# Tuning a nanobody against YwaC

The target is YwaC, a GTP pyrophosphokinase from Bacillota. The site of interest spans helical residues between L48 and F52 and between N111 and M118, a loop at Q119 and T120, and strand residues I122, L124 and Y127.

Target sequence, possibly a single domain: MDKLLVDEKDITLLKESEMLHGSYQEMVEMRLLYNAAIKQISTKLEILNEEFNVKNARNPIHHVEARLKSPQSIIKKLNLKSMDISITSAKQLNDIAGIRVVCGYLDDVYNIAEMLLMQTDIKLVKYQDYIKQPNFNGYRSLHLDIEVPVFLSDHIENVIVEVQIRTVAQDFWASLEHDIRYKSDKYIPQDICDDMLQSANEIAEIDLKMQETFKKIQNI

Starting nanobody: QVQLQESGGGLVQSGGSLRLSCAASRNSFRPVIMGWYRQAPGNQRELVASINLLFNIEYVDSVKGRFTISRDIAENTVYLQMNSLNPEDTAVYYCKGRIRSFGRNYDYWGKGTQVTVSS

Numbering runs sequentially along each chain, with no antibody scheme, and every substitution is in the nanobody. All structures and binding effects here are computed predictions; none comes from a laboratory measurement. Each mutant is made from, and compared with, the best design so far, called the working design.

## Mutant 1

Q: The starting nanobody has no reliable placement on the target. What does V32→I + N56→D, in CDR1 and CDR2 respectively, do?

A: Predicted affinity increases greatly, and this becomes the working design. I32 rests against target E114 and M118, while D56 makes no consistent contact. Isoleucine's extra carbon may improve the hydrophobic fit, but neither substitution is tested alone.

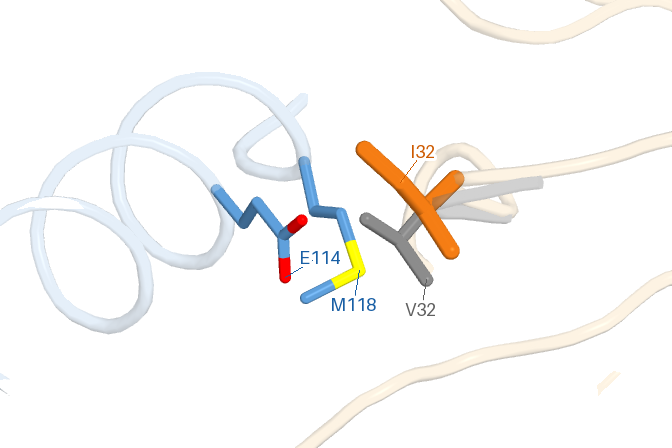
V32→I beside target E114 and M118, with the old side chain in gray, the new one in orange and target residues in blue. Throughout, dashed lines are the polar contacts of just the one model drawn; a bond that most other predictions lack is treated as absent in the text.

## Mutant 2

Q: L53 in CDR2 lies against target L117 and M118, and R100 in CDR3 forms a salt bridge with target E114. How does L53→Y + R100→H fare?

A: The pair is predicted to weaken binding sharply, leaving no dependable pose. Tyrosine may be too bulky here, and the shorter, mostly neutral histidine is a poor partner for glutamate. Either could be responsible.

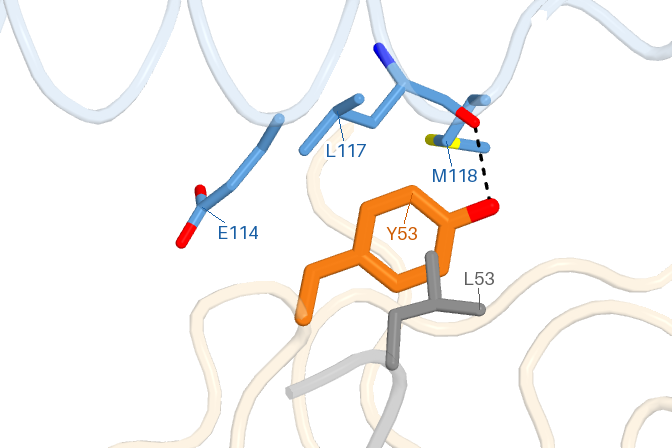
L53→Y with target E114, L117 and M118.

## Mutant 3

Q: S101 in CDR3 only grazes target M115. What happens with S101→R?

A: Predicted affinity decreases steeply, and the nanobody can no longer be placed with confidence. A long, charged side chain may not fit beside this methionine.

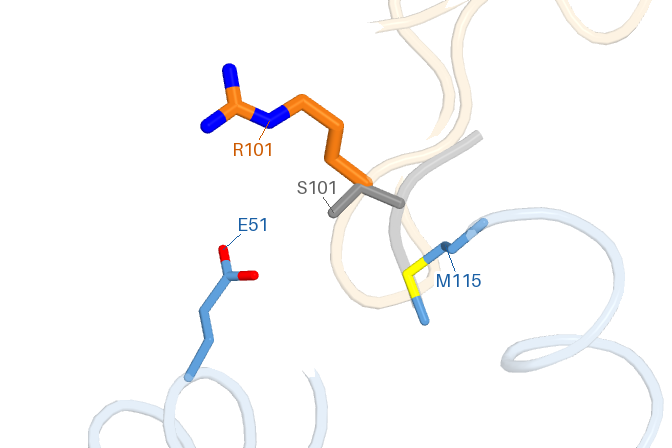
S101→R, overlaid on the earlier pose, with target E51 and M115.

## Mutant 4

Q: I99 in CDR3 leans on target M118, and S101 brushes target M115. What about I99→L + S101→R?

A: This is predicted to be very harmful, with no settled pose. S101→R does the same alone, so we learn only that leucine at 99 does not rescue it.

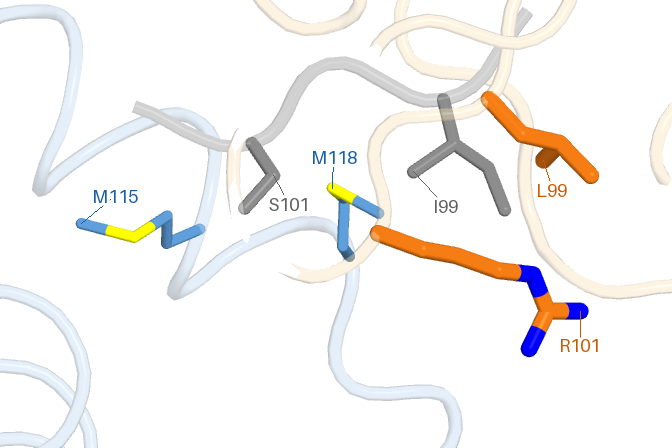
I99→L + S101→R near target M115 and M118.

## Mutant 5

Q: L54 in CDR2 sits against target Y127. What is the effect of L54→A?

A: Binding is predicted to weaken greatly, and the pose becomes uncertain. Alanine's single methyl group probably offers too little hydrophobic surface to the tyrosine ring.

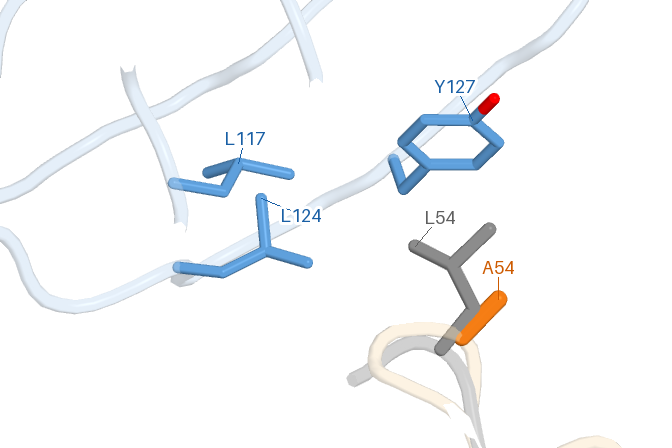
L54→A, overlaid on the earlier pose, with target L117, L124 and Y127.

## Mutant 6

Q: G103 in CDR3 makes faint contact with target N111. What does G103→S bring?

A: A large decrease in predicted affinity, with no convincing pose. So light a contact does not explain this. The loop may need a backbone shape that glycine adopts more easily than other residues.

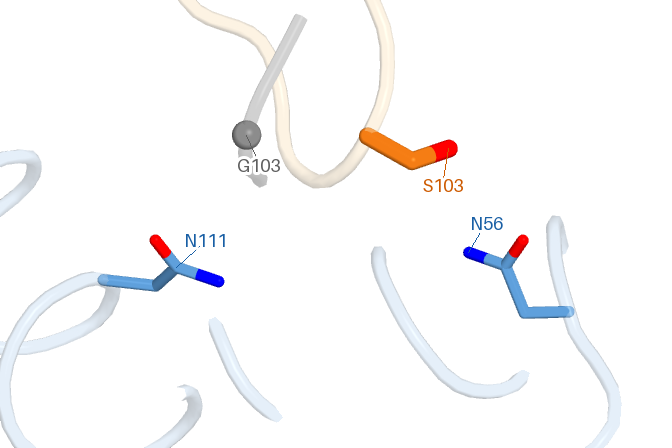
G103→S with target N56 and N111.

## Mutant 7

Q: R30 in CDR1 nestles against target M118 and T120, hydrogen-bonds to the backbone of target Q119, T120 and I122, and pairs its own backbone with that of M118. How does R30→N do?

A: Predicted affinity decreases. N30 only skims target L117, Q119, T120 and I122, and the nanobody shifts. L54 gains contact with target Y110 and a backbone hydrogen bond to target Y127, which the nanobody's F55 now also touches.

Meanwhile CDR3 loses its hold: I99 leaves target M118, F102 leaves target F52, and the R100 salt bridge breaks. Asparagine likely lacks the reach and the multiple hydrogen-bond donors that let arginine pin the target loop.

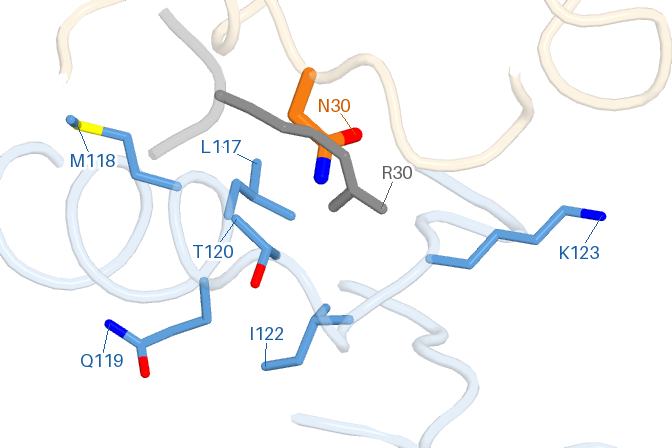
R30→N beside target L117, M118, Q119, T120 and I122.

## Mutant 8

Q: R30 grips the target backbone from M118 to I122, and F102 in CDR3 presses against target F52 and M115. What follows from R30→Y + F102→A?

A: The combination is predicted to be severely harmful, and no clear pose emerges. Tyrosine probably cannot reproduce arginine's hydrogen bonds, and alanine gives up an aromatic contact. Their separate costs are unknown.

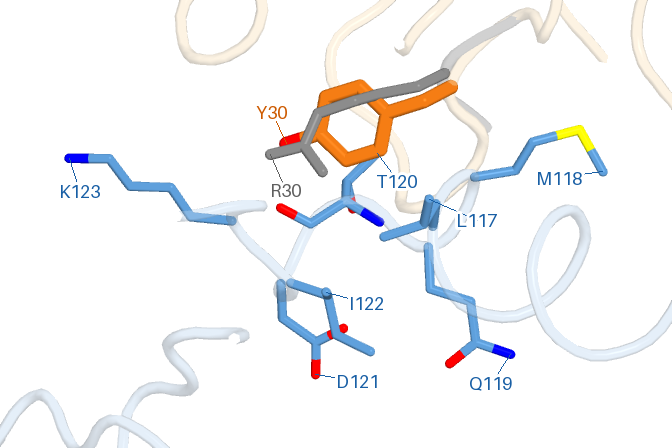
R30→Y, overlaid on the earlier pose, with target L117, M118, Q119, T120 and I122.

## Mutant 9

Q: F29 in CDR1 lightly touches target M118 and T120, next to R30 and its hydrogen bonds. What does F29→S + R30→Q do?

A: It is predicted to weaken binding. S29 just reaches target T120, and Q30 grazes target L117 and L124. The pose shifts, with L54 and F55 gaining the same contacts as in mutant 7. I99 parts from target M118, and F102 from target F52 and M115. That resemblance points to the missing arginine, though F29→S may contribute.

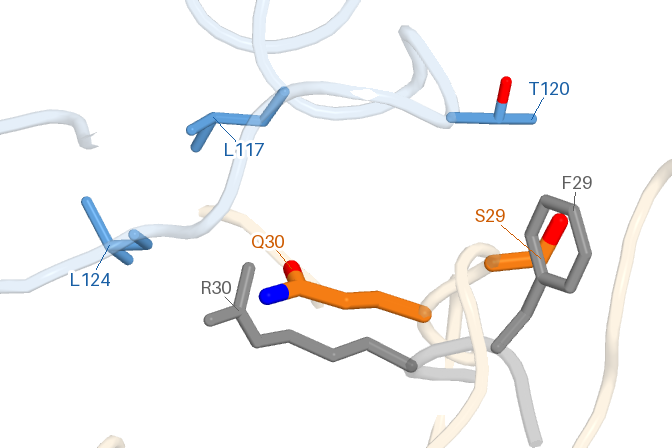
F29→S + R30→Q, with the old binder overlaid on the new pose, near target L117, T120 and L124.

## Mutant 10

Q: R100 pairs with target E114, and G103 sits at the edge of target N111. How does R100→E + G103→D turn out?

A: Predicted affinity decreases sharply, with no trustworthy pose. E100 would put like charges where the salt bridge was. But even serine is costly at 103, so charge reversal may not be the whole story.

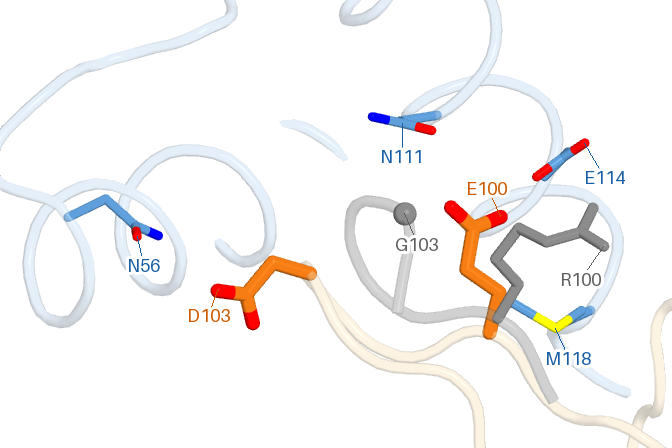
R100→E + G103→D, overlaid on the earlier pose, with target N56, N111, E114 and M118.

## Mutant 11

Q: I32 contacts target E114 and M118, and L54 contacts target Y127. What comes of I32→L + L54→V?

A: The pair is predicted to strengthen binding, and this becomes the working design. L32 keeps both partners, V54 meets target L124 as well as Y127, and R30 adds a hydrogen bond to the backbone of target L117. The reshaped side chains may seat the loops more snugly, with valine retaining hydrophobic bulk that alanine lacks. The credit cannot be divided between them.

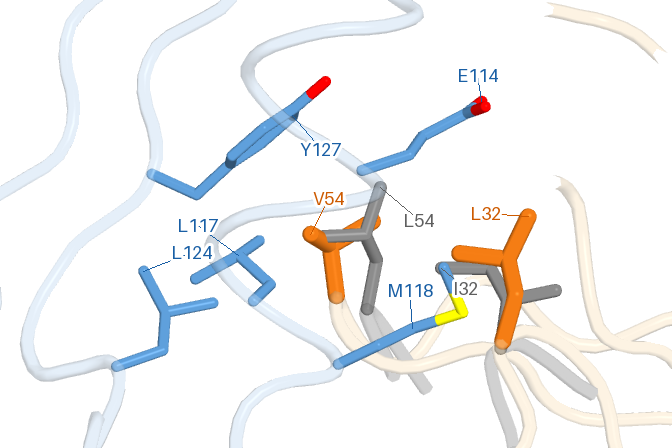
I32→L + L54→V with target E114, L117, M118, L124 and Y127.

## Mutant 12

Q: R30 now hydrogen-bonds along the target backbone from L117 to I122, and V54 lies against target L124 and Y127. What does R30→H + V54→I do?

A: Binding is predicted to weaken drastically, and the pose is unresolved. Histidine is the likelier cause, since every mutant lacking R30 fares worse, but isoleucine at 54 is not tested separately.

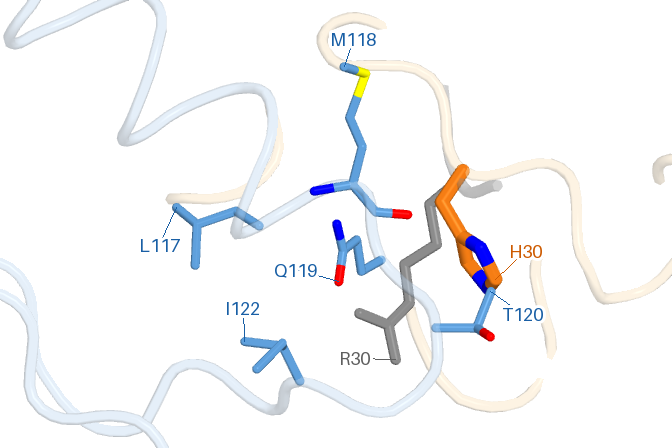
R30→H, overlaid on the earlier pose, with target L117, M118, Q119, T120 and I122.

## Mutant 13

Q: P31 in CDR1 has a glancing contact with target M118. How does P31→L fare?

A: It is predicted to be harmful. L31 finds no lasting partner, and R30 loses its hydrogen bond to target L117. Proline's rigid ring may help aim the neighboring arginine.

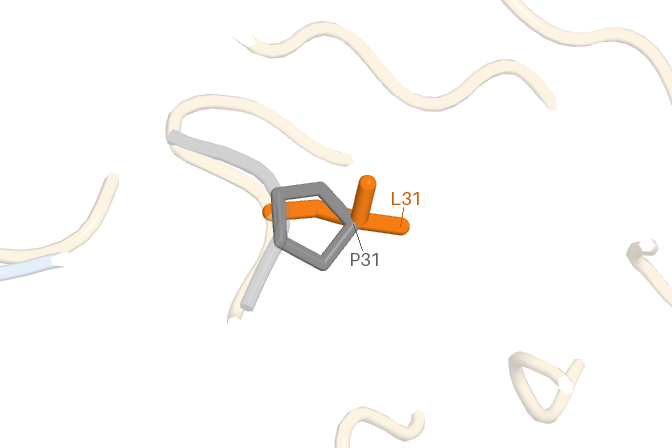
P31→L, with no target residue close enough to draw.

## Mutant 14

Q: L32 rests on target E114 and M118, and L53 on target L117 and M118. What happens with L32→F + L53→I?

A: Predicted affinity decreases greatly, and no firm pose remains. Both positions stay hydrophobic, so shape is the likely problem. A phenyl ring, or isoleucine's branch near the backbone, may fit poorly around target M118.

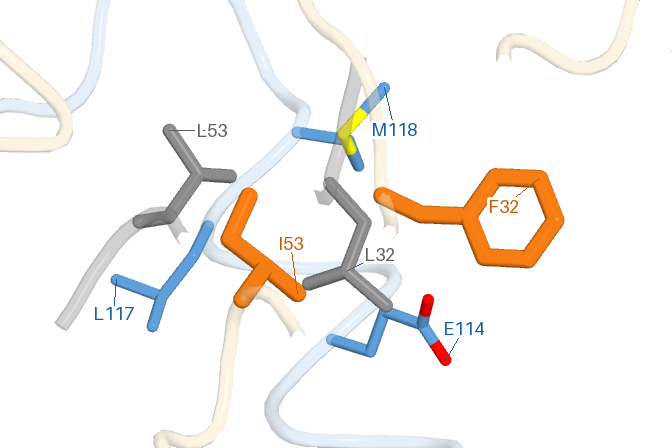
L32→F + L53→I beside target E114, L117 and M118.

## Mutant 15

Q: S28 in CDR1 brushes target T120. What is the result of S28→G?

A: The substitution is predicted to be helpful and is carried forward. The backbone of G28 hydrogen-bonds with target T120, including a backbone-to-backbone bond, and F29 settles against target M118. Glycine's flexibility and lack of a side chain probably let CDR1 draw closer.

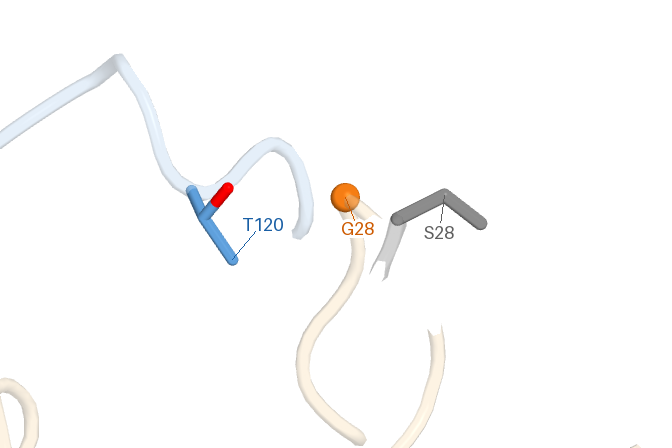
S28→G next to target T120.

## What this target wants

Mutant 15 is the best design overall, differing from the start by S28→G + V32→L + L54→V + N56→D. Its predicted affinity is far higher than the start's, though confidence in the modelled interface is only moderate.

Final nanobody: QVQLQESGGGLVQSGGSLRLSCAASRNGFRPLIMGWYRQAPGNQRELVASINLVFDIEYVDSVKGRFTISRDIAENTVYLQMNSLNPEDTAVYYCKGRIRSFGRNYDYWGKGTQVTVSS

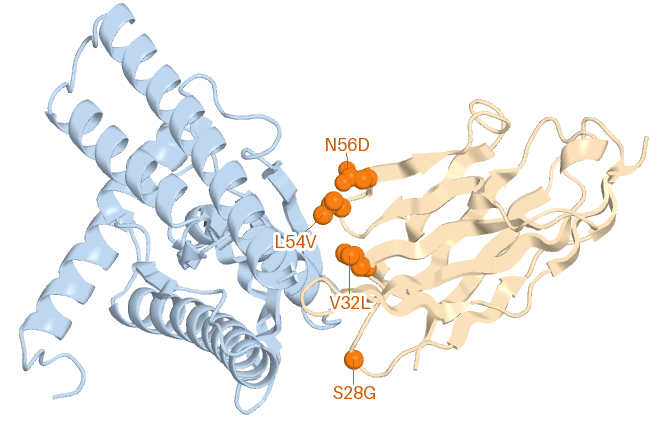
The final complex, with the target in pale blue, the nanobody in pale orange and side chains that differ from the start as orange spheres.

The predictions favor surrounding target M118 with the nanobody's F29, R30, L32, L53 and I99. Arginine at 30 supplies hydrogen bonds along the target backbone from L117 to I122, apparently helped by proline at 31, while glycine at 28 allows backbone pairing with target T120.

They also favor medium-sized aliphatic side chains at 32 and 53, and valine or leucine at 54 against target Y127. In CDR3, the best design keeps a positive R100 opposite target E114 and an aromatic F102 against target L48, E51, F52 and M115, though neither is changed in isolation.

The clearest predicted liabilities are replacing R30, P31 or G103, putting arginine at 101, and trimming 54 to alanine. Aromatic rings at 32 or 53 also look risky, but that evidence comes only from paired substitutions.